Student: The target is a bacterial homocysteine S-methyltransferase: MDFTRTFKASKLIFTEGAVVERLRREYKVQLDQHIVHSGLVYDQQGKLILRGIYKQYIDIVRKSNIPMMIFTPTRRSNPEQIAQAGLIGTDVNGDCARLLMDIRSEYGEYSKRIFIGGLMGCKGDAYNAEEALSSEEALSFHQEQANALADAGVDFLCGTTLPAMTEAIGLAQAMARTGKPYILSFVIRANGTLLDGNSLHKTISKIDEITSPQPLFYMTNCIHPSILLKAIGNHENFTNAVKQRLKGIQANTSSKSPEELDGVAQLISEDVVTLINEMGELHNHHQIKVLGGCCGTDERHIQGLVKLLTTD

The starting design is a 66-residue minibinder: MDEAAFDAYQDELVREFGLTPEQEAQFRRYAARFLARSRSPRYGPDYDYLRKTLRRAARFTADFLR

The predicted pose of the binder on its target:
Amino acid sequence: MDFTRTFKASKLIFTEGAVVERLRREYKVQLDQHIVHSGLVYDQQGKLILRGIYKQYIDIVRKSNIPMMIFTPTRRSNPEQIAQAGLIGTDVNGDCARLLMDIRSEYGEYSKRIFIGGLMGCKGDAYNAEEALSSEEALSFHQEQANALADAGVDFLCGTTLPAMTEAIGLAQAMARTGKPYILSFVIRANGTLLDGNSLHKTISKIDEITSPQPLFYMTNCIHPSILLKAIGNHENFTNAVKQRLKGIQANTSSKSPEELDGVAQLISEDVVTLINEMGELHNHHQIKVLGGCCGTDERHIQGLVKLLTTD
Amino acid sequence: MDEAAFDAYQDELVREFGLTPEQEAQFRRYAARFLARSRSPRYGPDYDYLRKTLRRAARFTADFLR
Repeated sequence: MDFTRTFKASKLIFTEGAVVERLRREYKVQLDQHIVHSGLVYDQQGKLILRGIYKQYIDIVRKSNIPMMIFTPTRRSNPEQIAQAGLIGTDVNGDCARLLMDIRSEYGEYSKRIFIGGLMGCKGDAYNAEEALSSEEALSFHQEQANALADAGVDFLCGTTLPAMTEAIGLAQAMARTGKPYILSFVIRANGTLLDGNSLHKTISKIDEITSPQPLFYMTNCIHPSILLKAIGNHENFTNAVKQRLKGIQANTSSKSPEELDGVAQLISEDVVTLINEMGELHNHHQIKVLGGCCGTDERHIQGLVKLLTTD
Repeated sequence: MDEAAFDAYQDELVREFGLTPEQEAQFRRYAARFLARSRSPRYGPDYDYLRKTLRRAARFTADFLR
């Protein structure tokens, strides 16, 4: 099935939850210093653990028959990091994509509803916007990884955890050149800006103006849904462009730190009701149709999303 | 929106879905956040939407273990 057509026709799409963060939190695996969990495709036990996490999410979403997005474990697998990992000449991005294709092939008719995104991130620290590449540097730097993922046959490309507009532009241009549909996902503050200070509205509008083809849609990730609710409530982002172009979230659980002002010293179980229902508000009231998890999430959060959004 | 009316409706939902004290605390925490946002221009005074959202949250809380 064509991902672009499925996205446009669907009212609801689920994504996976956390992958790399669960590997660190829940399993005794060595993650490569440079390519992180991409390296697990070359370790027999690590590969089985990685497969298990993906299958856990797919098994949950499969019960709903709703389309699902899963992402290659390649956020850090640019040529520089591959070389530093000692893997020059190895098709790390392609091997990660093939792992997910092998997993998808196990799901019979449901495999037609599983879409594989080639995942990319910014070059530097996603939480330091001063490290962001210029648009020209980003286009040059990211083109090779975008090509490798596209050549491996992923259904779409995704730039994730993007803190700054300039690097997002160059990354978008690299992805557009591949001919694959592509999406961009930002980390944002509650005040409605990326970490570089540009509003979500400005960033989306600028990228849509200067890219051809445009991103299929935009997302946010690694933020709590309450952050996104506040961000899109800001008058600068309360626009038709944001409403029409922002279509997804992969939520963090991080806003439930032990010392939140509302007096909730919440354990994960106490916060799941608020998290899932605020995701439901984004879906039901703000036209967000791609929903899944980021840091702190696991299969319980994906199960909660499926239950809330597919039960009347 | 009359806050007393929505407090009473929350009480009805807690009874209807048989929420335990722990479930009730989680539900009311969400409800408070939702109702505070509902004073914004974007939510407006759509009474049916507010009640449906609270009911969905209560049902989810009852059905979702933990």

Where do they meet?

Tutor: The structures and binding effects here are all predictions, plausible but unmeasured. Binder helices 2 and 3 and the loop between them cover a mostly helical site. Residues numbered above 200 are the target's; the rest are the binder's. On helix 2, Y30, R33 and R37 engage the acidic pair E278 and E281. On helix 3, F60 and F64 cover a nonpolar patch formed by V272, I276, G304 and L308. Each variant is compared with the reference, the best design so far.

Student: What does R56L/R66M do?

Tutor: It scores below the starting design. On helix 3, leucine rests against L308 as arginine does, and position 66 has no lasting target contact either way. The loop loses hydrogen bonds from R42 to H286 and from Y43 to E281, so the cost may be indirect.

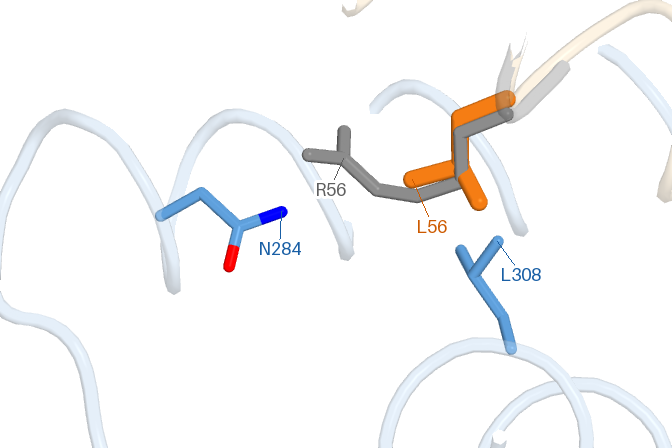
R56L near target N284 and L308, with the old side chain gray, the new one orange and target residues blue. Each close-up shows one of several predicted models, with close polar atoms joined by dashes; the text goes by what most predictions agree on, which may be fewer bonds.

Student: And F60E/F64L, on helix 3?

Tutor: Computed binding goes down. E60 still meets I276 and L308 but loses G304, while L64 trades V272 and G304 for V273. A charge and a smaller side chain probably cover this nonpolar patch less well than two rings.

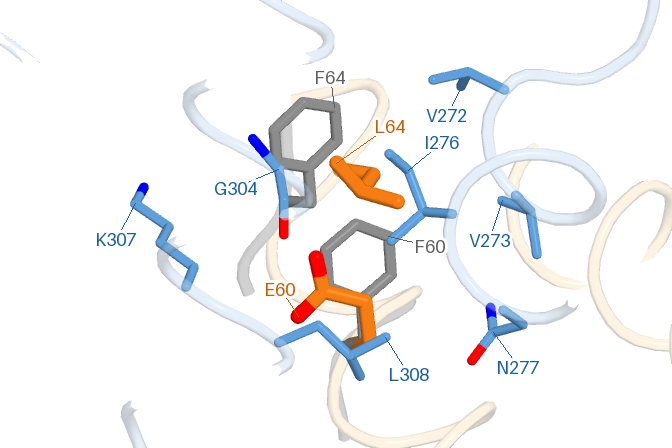
F60E/F64L with target V272, V273, I276, G304 and L308.

Student: How about Q26M/F27I, on helix 2?

Tutor: That variant scores below the reference. M26 keeps the contact with V273, while I27 gives up the phenylalanine's faint touch there. R42 also shifts its backbone partner from I232 to G233 and loses its hydrogen bond to H286. No single cause stands out.

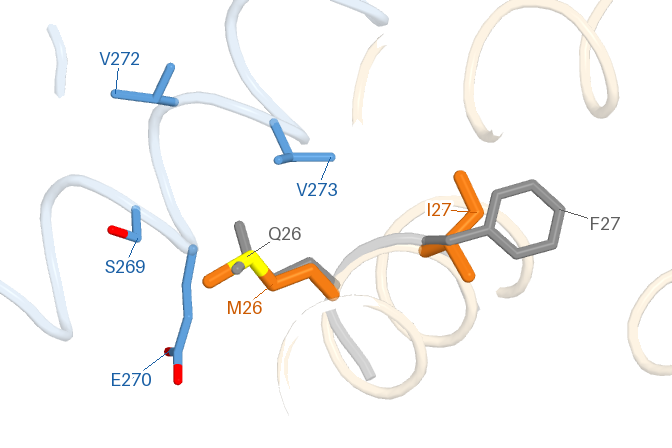
Q26M/F27I beside target V272 and V273.

Student: What happens with Q26A/A57S?

Tutor: Computed binding goes up, and this becomes the reference. Alanine is enough to reach V273. On helix 3, S57 makes a hydrogen bond to N277, which the old alanine only grazes. Pairing a small hydroxyl with that amide is a plausible gain, though the mutations arrive together. F60 also picks up K307, and F64 picks up I276.

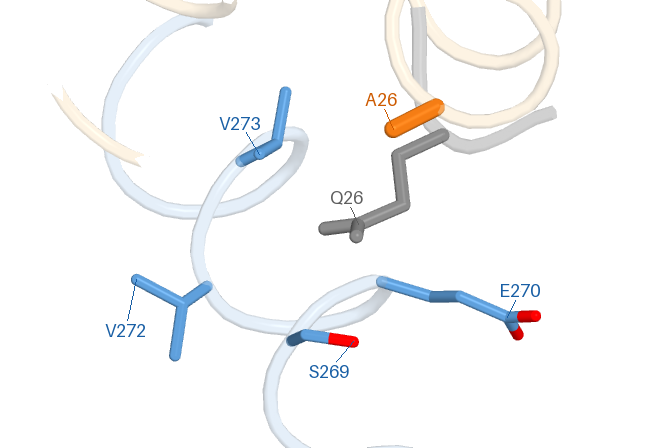
Q26A near target S269, E270, V272 and V273.

Student: And adding F34L/P45A?

Tutor: It scores above the reference, so both mutations carry forward. On helix 2, L34 has less contact with E281 than the ring it replaces, and in the loop A45 just brushes H285, where proline has no steady contact. These small changes don't explain the gain.

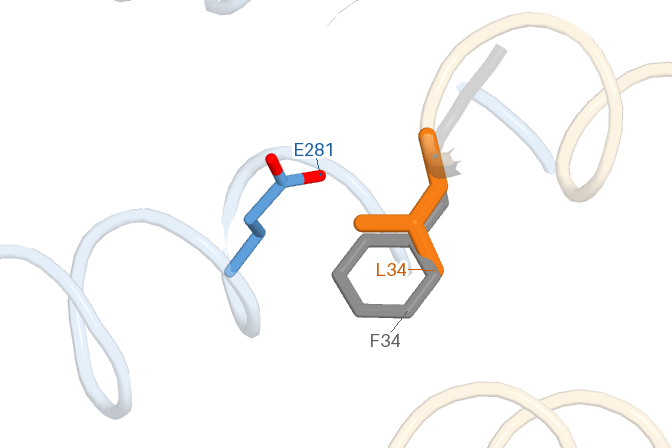
F34L beside target E281.

Student: What about Y49W/A62Y, on helix 3?

Tutor: Computed binding rises, making this the new reference. W49 keeps the tyrosine's contact with H285 and extends to N284, while position 62 stays off the interface. The broader ring is the likelier contributor, but an indirect effect of Y62 remains possible.

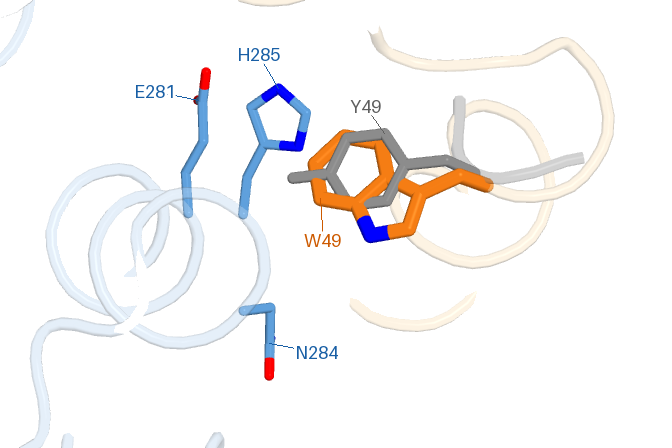
Y49W with target E281, N284 and H285.

Student: How does A26G/R33M fare?

Tutor: It scores below the reference. M33 still lies against T274 but cannot make arginine's salt bridge to E278. G26 only skims D271 and V273, and glycine tends to loosen a helix. Either mutation could be responsible.

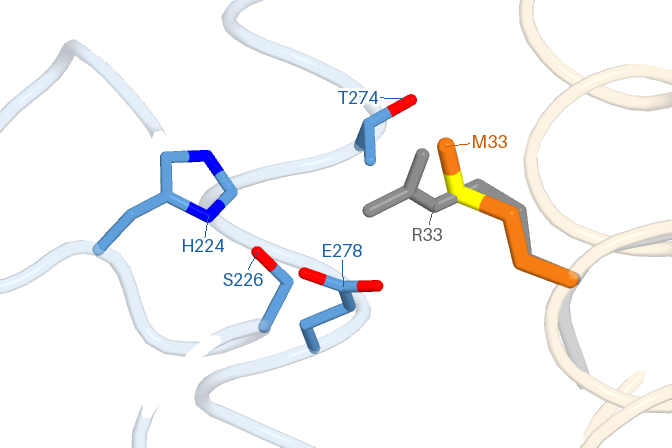
R33M near target T274 and E278.

Student: And R37L/F64L?

Tutor: Computed binding drops sharply. L37 retains L229 but loses the salt bridges to E278 and E281. L64 holds only V272, whereas phenylalanine also spans I276, R300 and G304. Weakening the charged and nonpolar regions together probably accounts for the size of the drop.

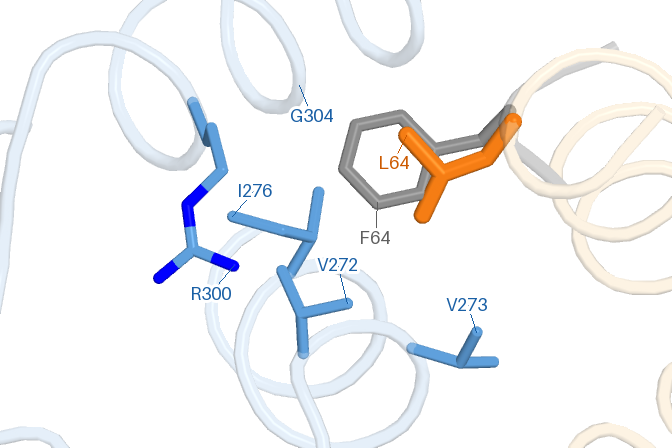
F64L with target V272, I276, R300 and G304.

Student: What does Y30L/F60E give?

Tutor: It scores far below the reference, and the binder can no longer be placed reliably, so its new contacts are unknown. In the reference, Y30 lies along N277 and E278 and hydrogen-bonds to E281, while F60 covers I276, G304, K307 and L308. Leucine lacks that hydroxyl, and glutamate presumably suits the greasy patch poorly.

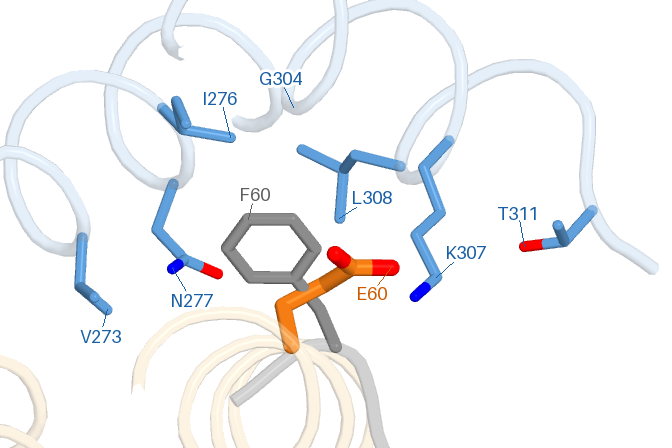
F60E with target I276, G304, K307 and L308.

Student: What about R33K/R42S?

Tutor: Computed binding is about unchanged, and the reference stays. K33 keeps T274 without the salt bridge to E278. In the loop, S42 keeps F238 but loses H235 and the hydrogen bond to the G233 backbone. Those interactions therefore look dispensable, at least while position 33 remains positive.

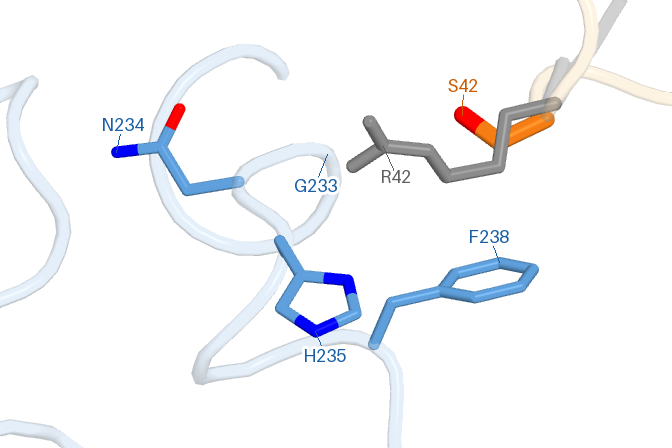
R42S near target G233, H235 and F238.

Student: And R37Y/S57N?

Tutor: This one scores well below the reference, a large loss. Y37 touches L229, E278 and E281 and hydrogen-bonds to E278, but a neutral ring cannot form arginine's salt bridges. N57 contacts N277 without serine's hydrogen bond. Both positions stay in contact, apparently with less suitable chemistry.

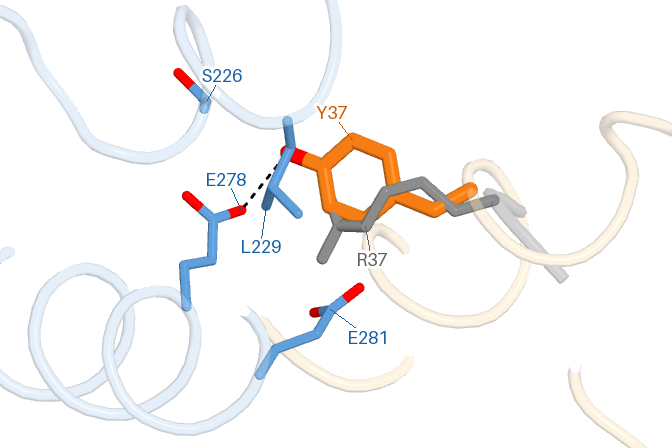
R37Y among target S226, L229, E278 and E281.

Student: What if the pair is R37Y/W49Y?

Tutor: Computed binding goes down. Y37 again exchanges the salt bridges for a hydrogen bond, and Y49 keeps H285 but no longer reaches N284. The loss is smaller than with R37Y/S57N, suggesting that, alongside Y37, asparagine at 57 costs more than tyrosine at 49.

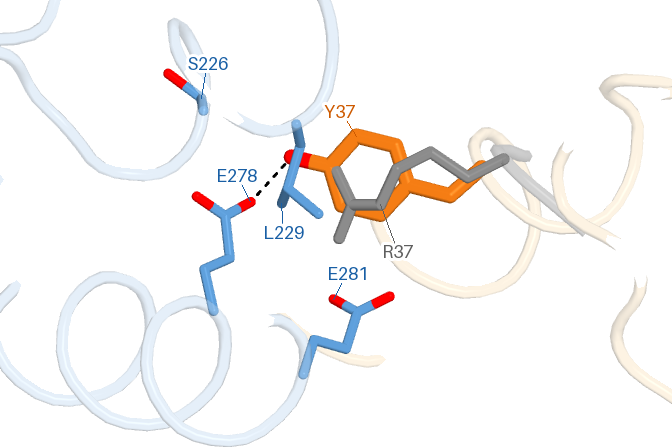
R37Y with target L229, E278 and E281.

Student: How does R37K/L65E do?

Tutor: It scores below the reference. Lysine preserves both salt bridges but loses arginine's packing against L229 and E278. On helix 3, E65 swaps leucine's contact with V273 for a salt bridge to R300, and F64 slips off I276. The added charge pair seemingly fails to repay the lost packing.

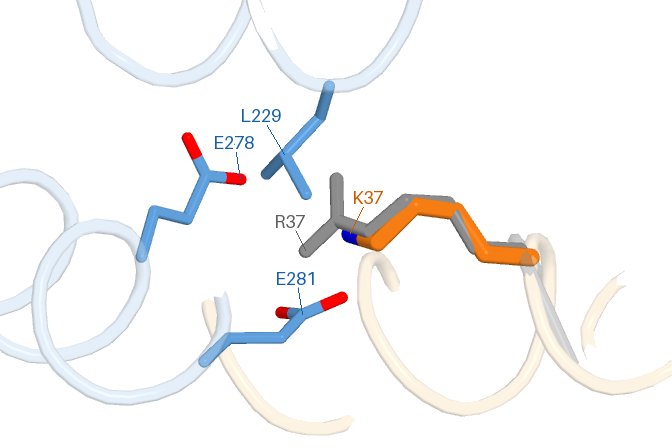
R37K beside target L229, E278 and E281.

Student: And A26R/R56G?

Tutor: Computed binding falls steeply. R26 keeps V273 and adds a salt bridge to D271, but G56 hardly reaches L308, and F64 loses I276. Glycine may destabilize helix 3, or the bulky arginine may disturb the fit; this pair cannot separate the two.

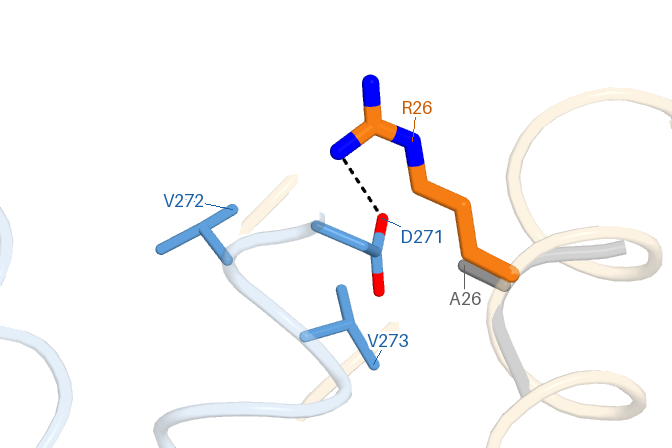
A26R near target D271, V272 and V273.

Student: What does A8R/D63E change?

Tutor: It scores about level with the reference and is not kept. Position 8, on helix 1, makes no steady target contact with either residue. On helix 3, the longer E63 lies against K307, which aspartate only brushes, but that brings no evident benefit.

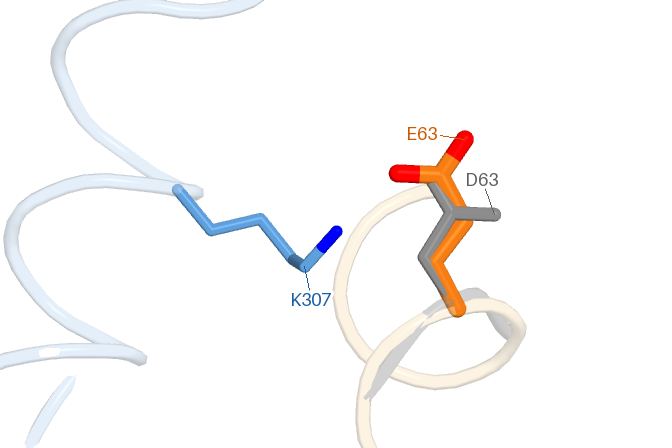
D63E beside target K307.

Student: And D46S/S57A?

Tutor: Computed binding holds roughly steady, so the reference stands. Loop position 46 stays off the target, and A57 gives up the hydrogen bond to N277. This tempers the earlier reading of Q26A/A57S: that bond may matter little, and A26 may have contributed, unless S46 compensates here.

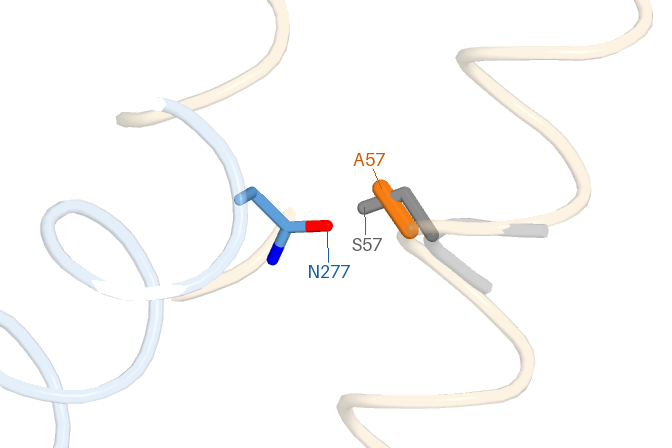
S57A beside target N277.

Student: What about R33Y/F60V?

Tutor: It scores far below the reference, with no trustworthy placement from which to read contacts. Tyrosine removes the charge that pairs with E278, and valine is probably too short to cover F60's patch. Since R33K/R42S tolerates losing that salt bridge, F60V is a reasonable suspect, although a ring at 33 could also interfere.

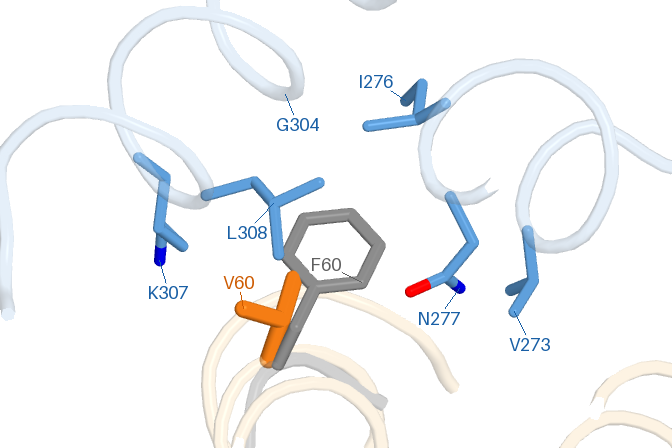
F60V, laid onto the reference's pose, with target I276, G304, K307 and L308.

Student: Which design comes out best overall?

Tutor: The one carrying Q26A/F34L/P45A/Y49W/A57S/A62Y. It scores far above the start, and its interface is confidently predicted. Its sequence is: MDEAAFDAYQDELVREFGLTPEQEAAFRRYAARLLARSRSPRYGADYDWLRKTLRRSARFTYDFLR

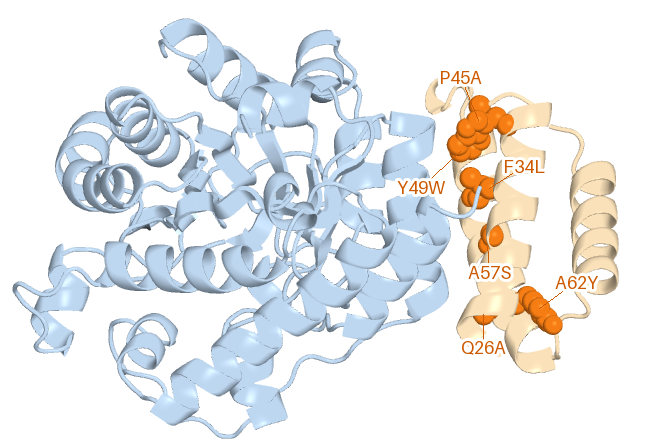
The whole final complex, with the target pale blue, the binder pale orange and side chains that differ from the start as orange spheres.

Student: So what does this target want from a binder?

Tutor: The predictions favor positive charge against the acidic pair and aromatic rings over the nonpolar patch. Arginine at 37 bridges E278 and E281 while also resting on L229, and phenylalanines at 60 and 64 cover the surface around I276 and G304. Every variant replacing one of these three scores lower, though always with a second mutation present.

Around them, the favored design has tyrosine at 30 to hydrogen-bond with E281, a positive residue at 33, alanine at 26 and leucine at 65 against V273, and tryptophan at 49 across N284 and H285. R29 pairs with D271 and Y43 bonds to E281 and H285, but neither is varied. Positions 42 and 63 look more forgiving, and 57 appears to accept serine or alanine.

The predictions argue against neutral residues at 37, a charged or small side chain at 60, leucine at 64, and glycine in the contacting helices. They also give no support for trading existing packing for an extra salt bridge.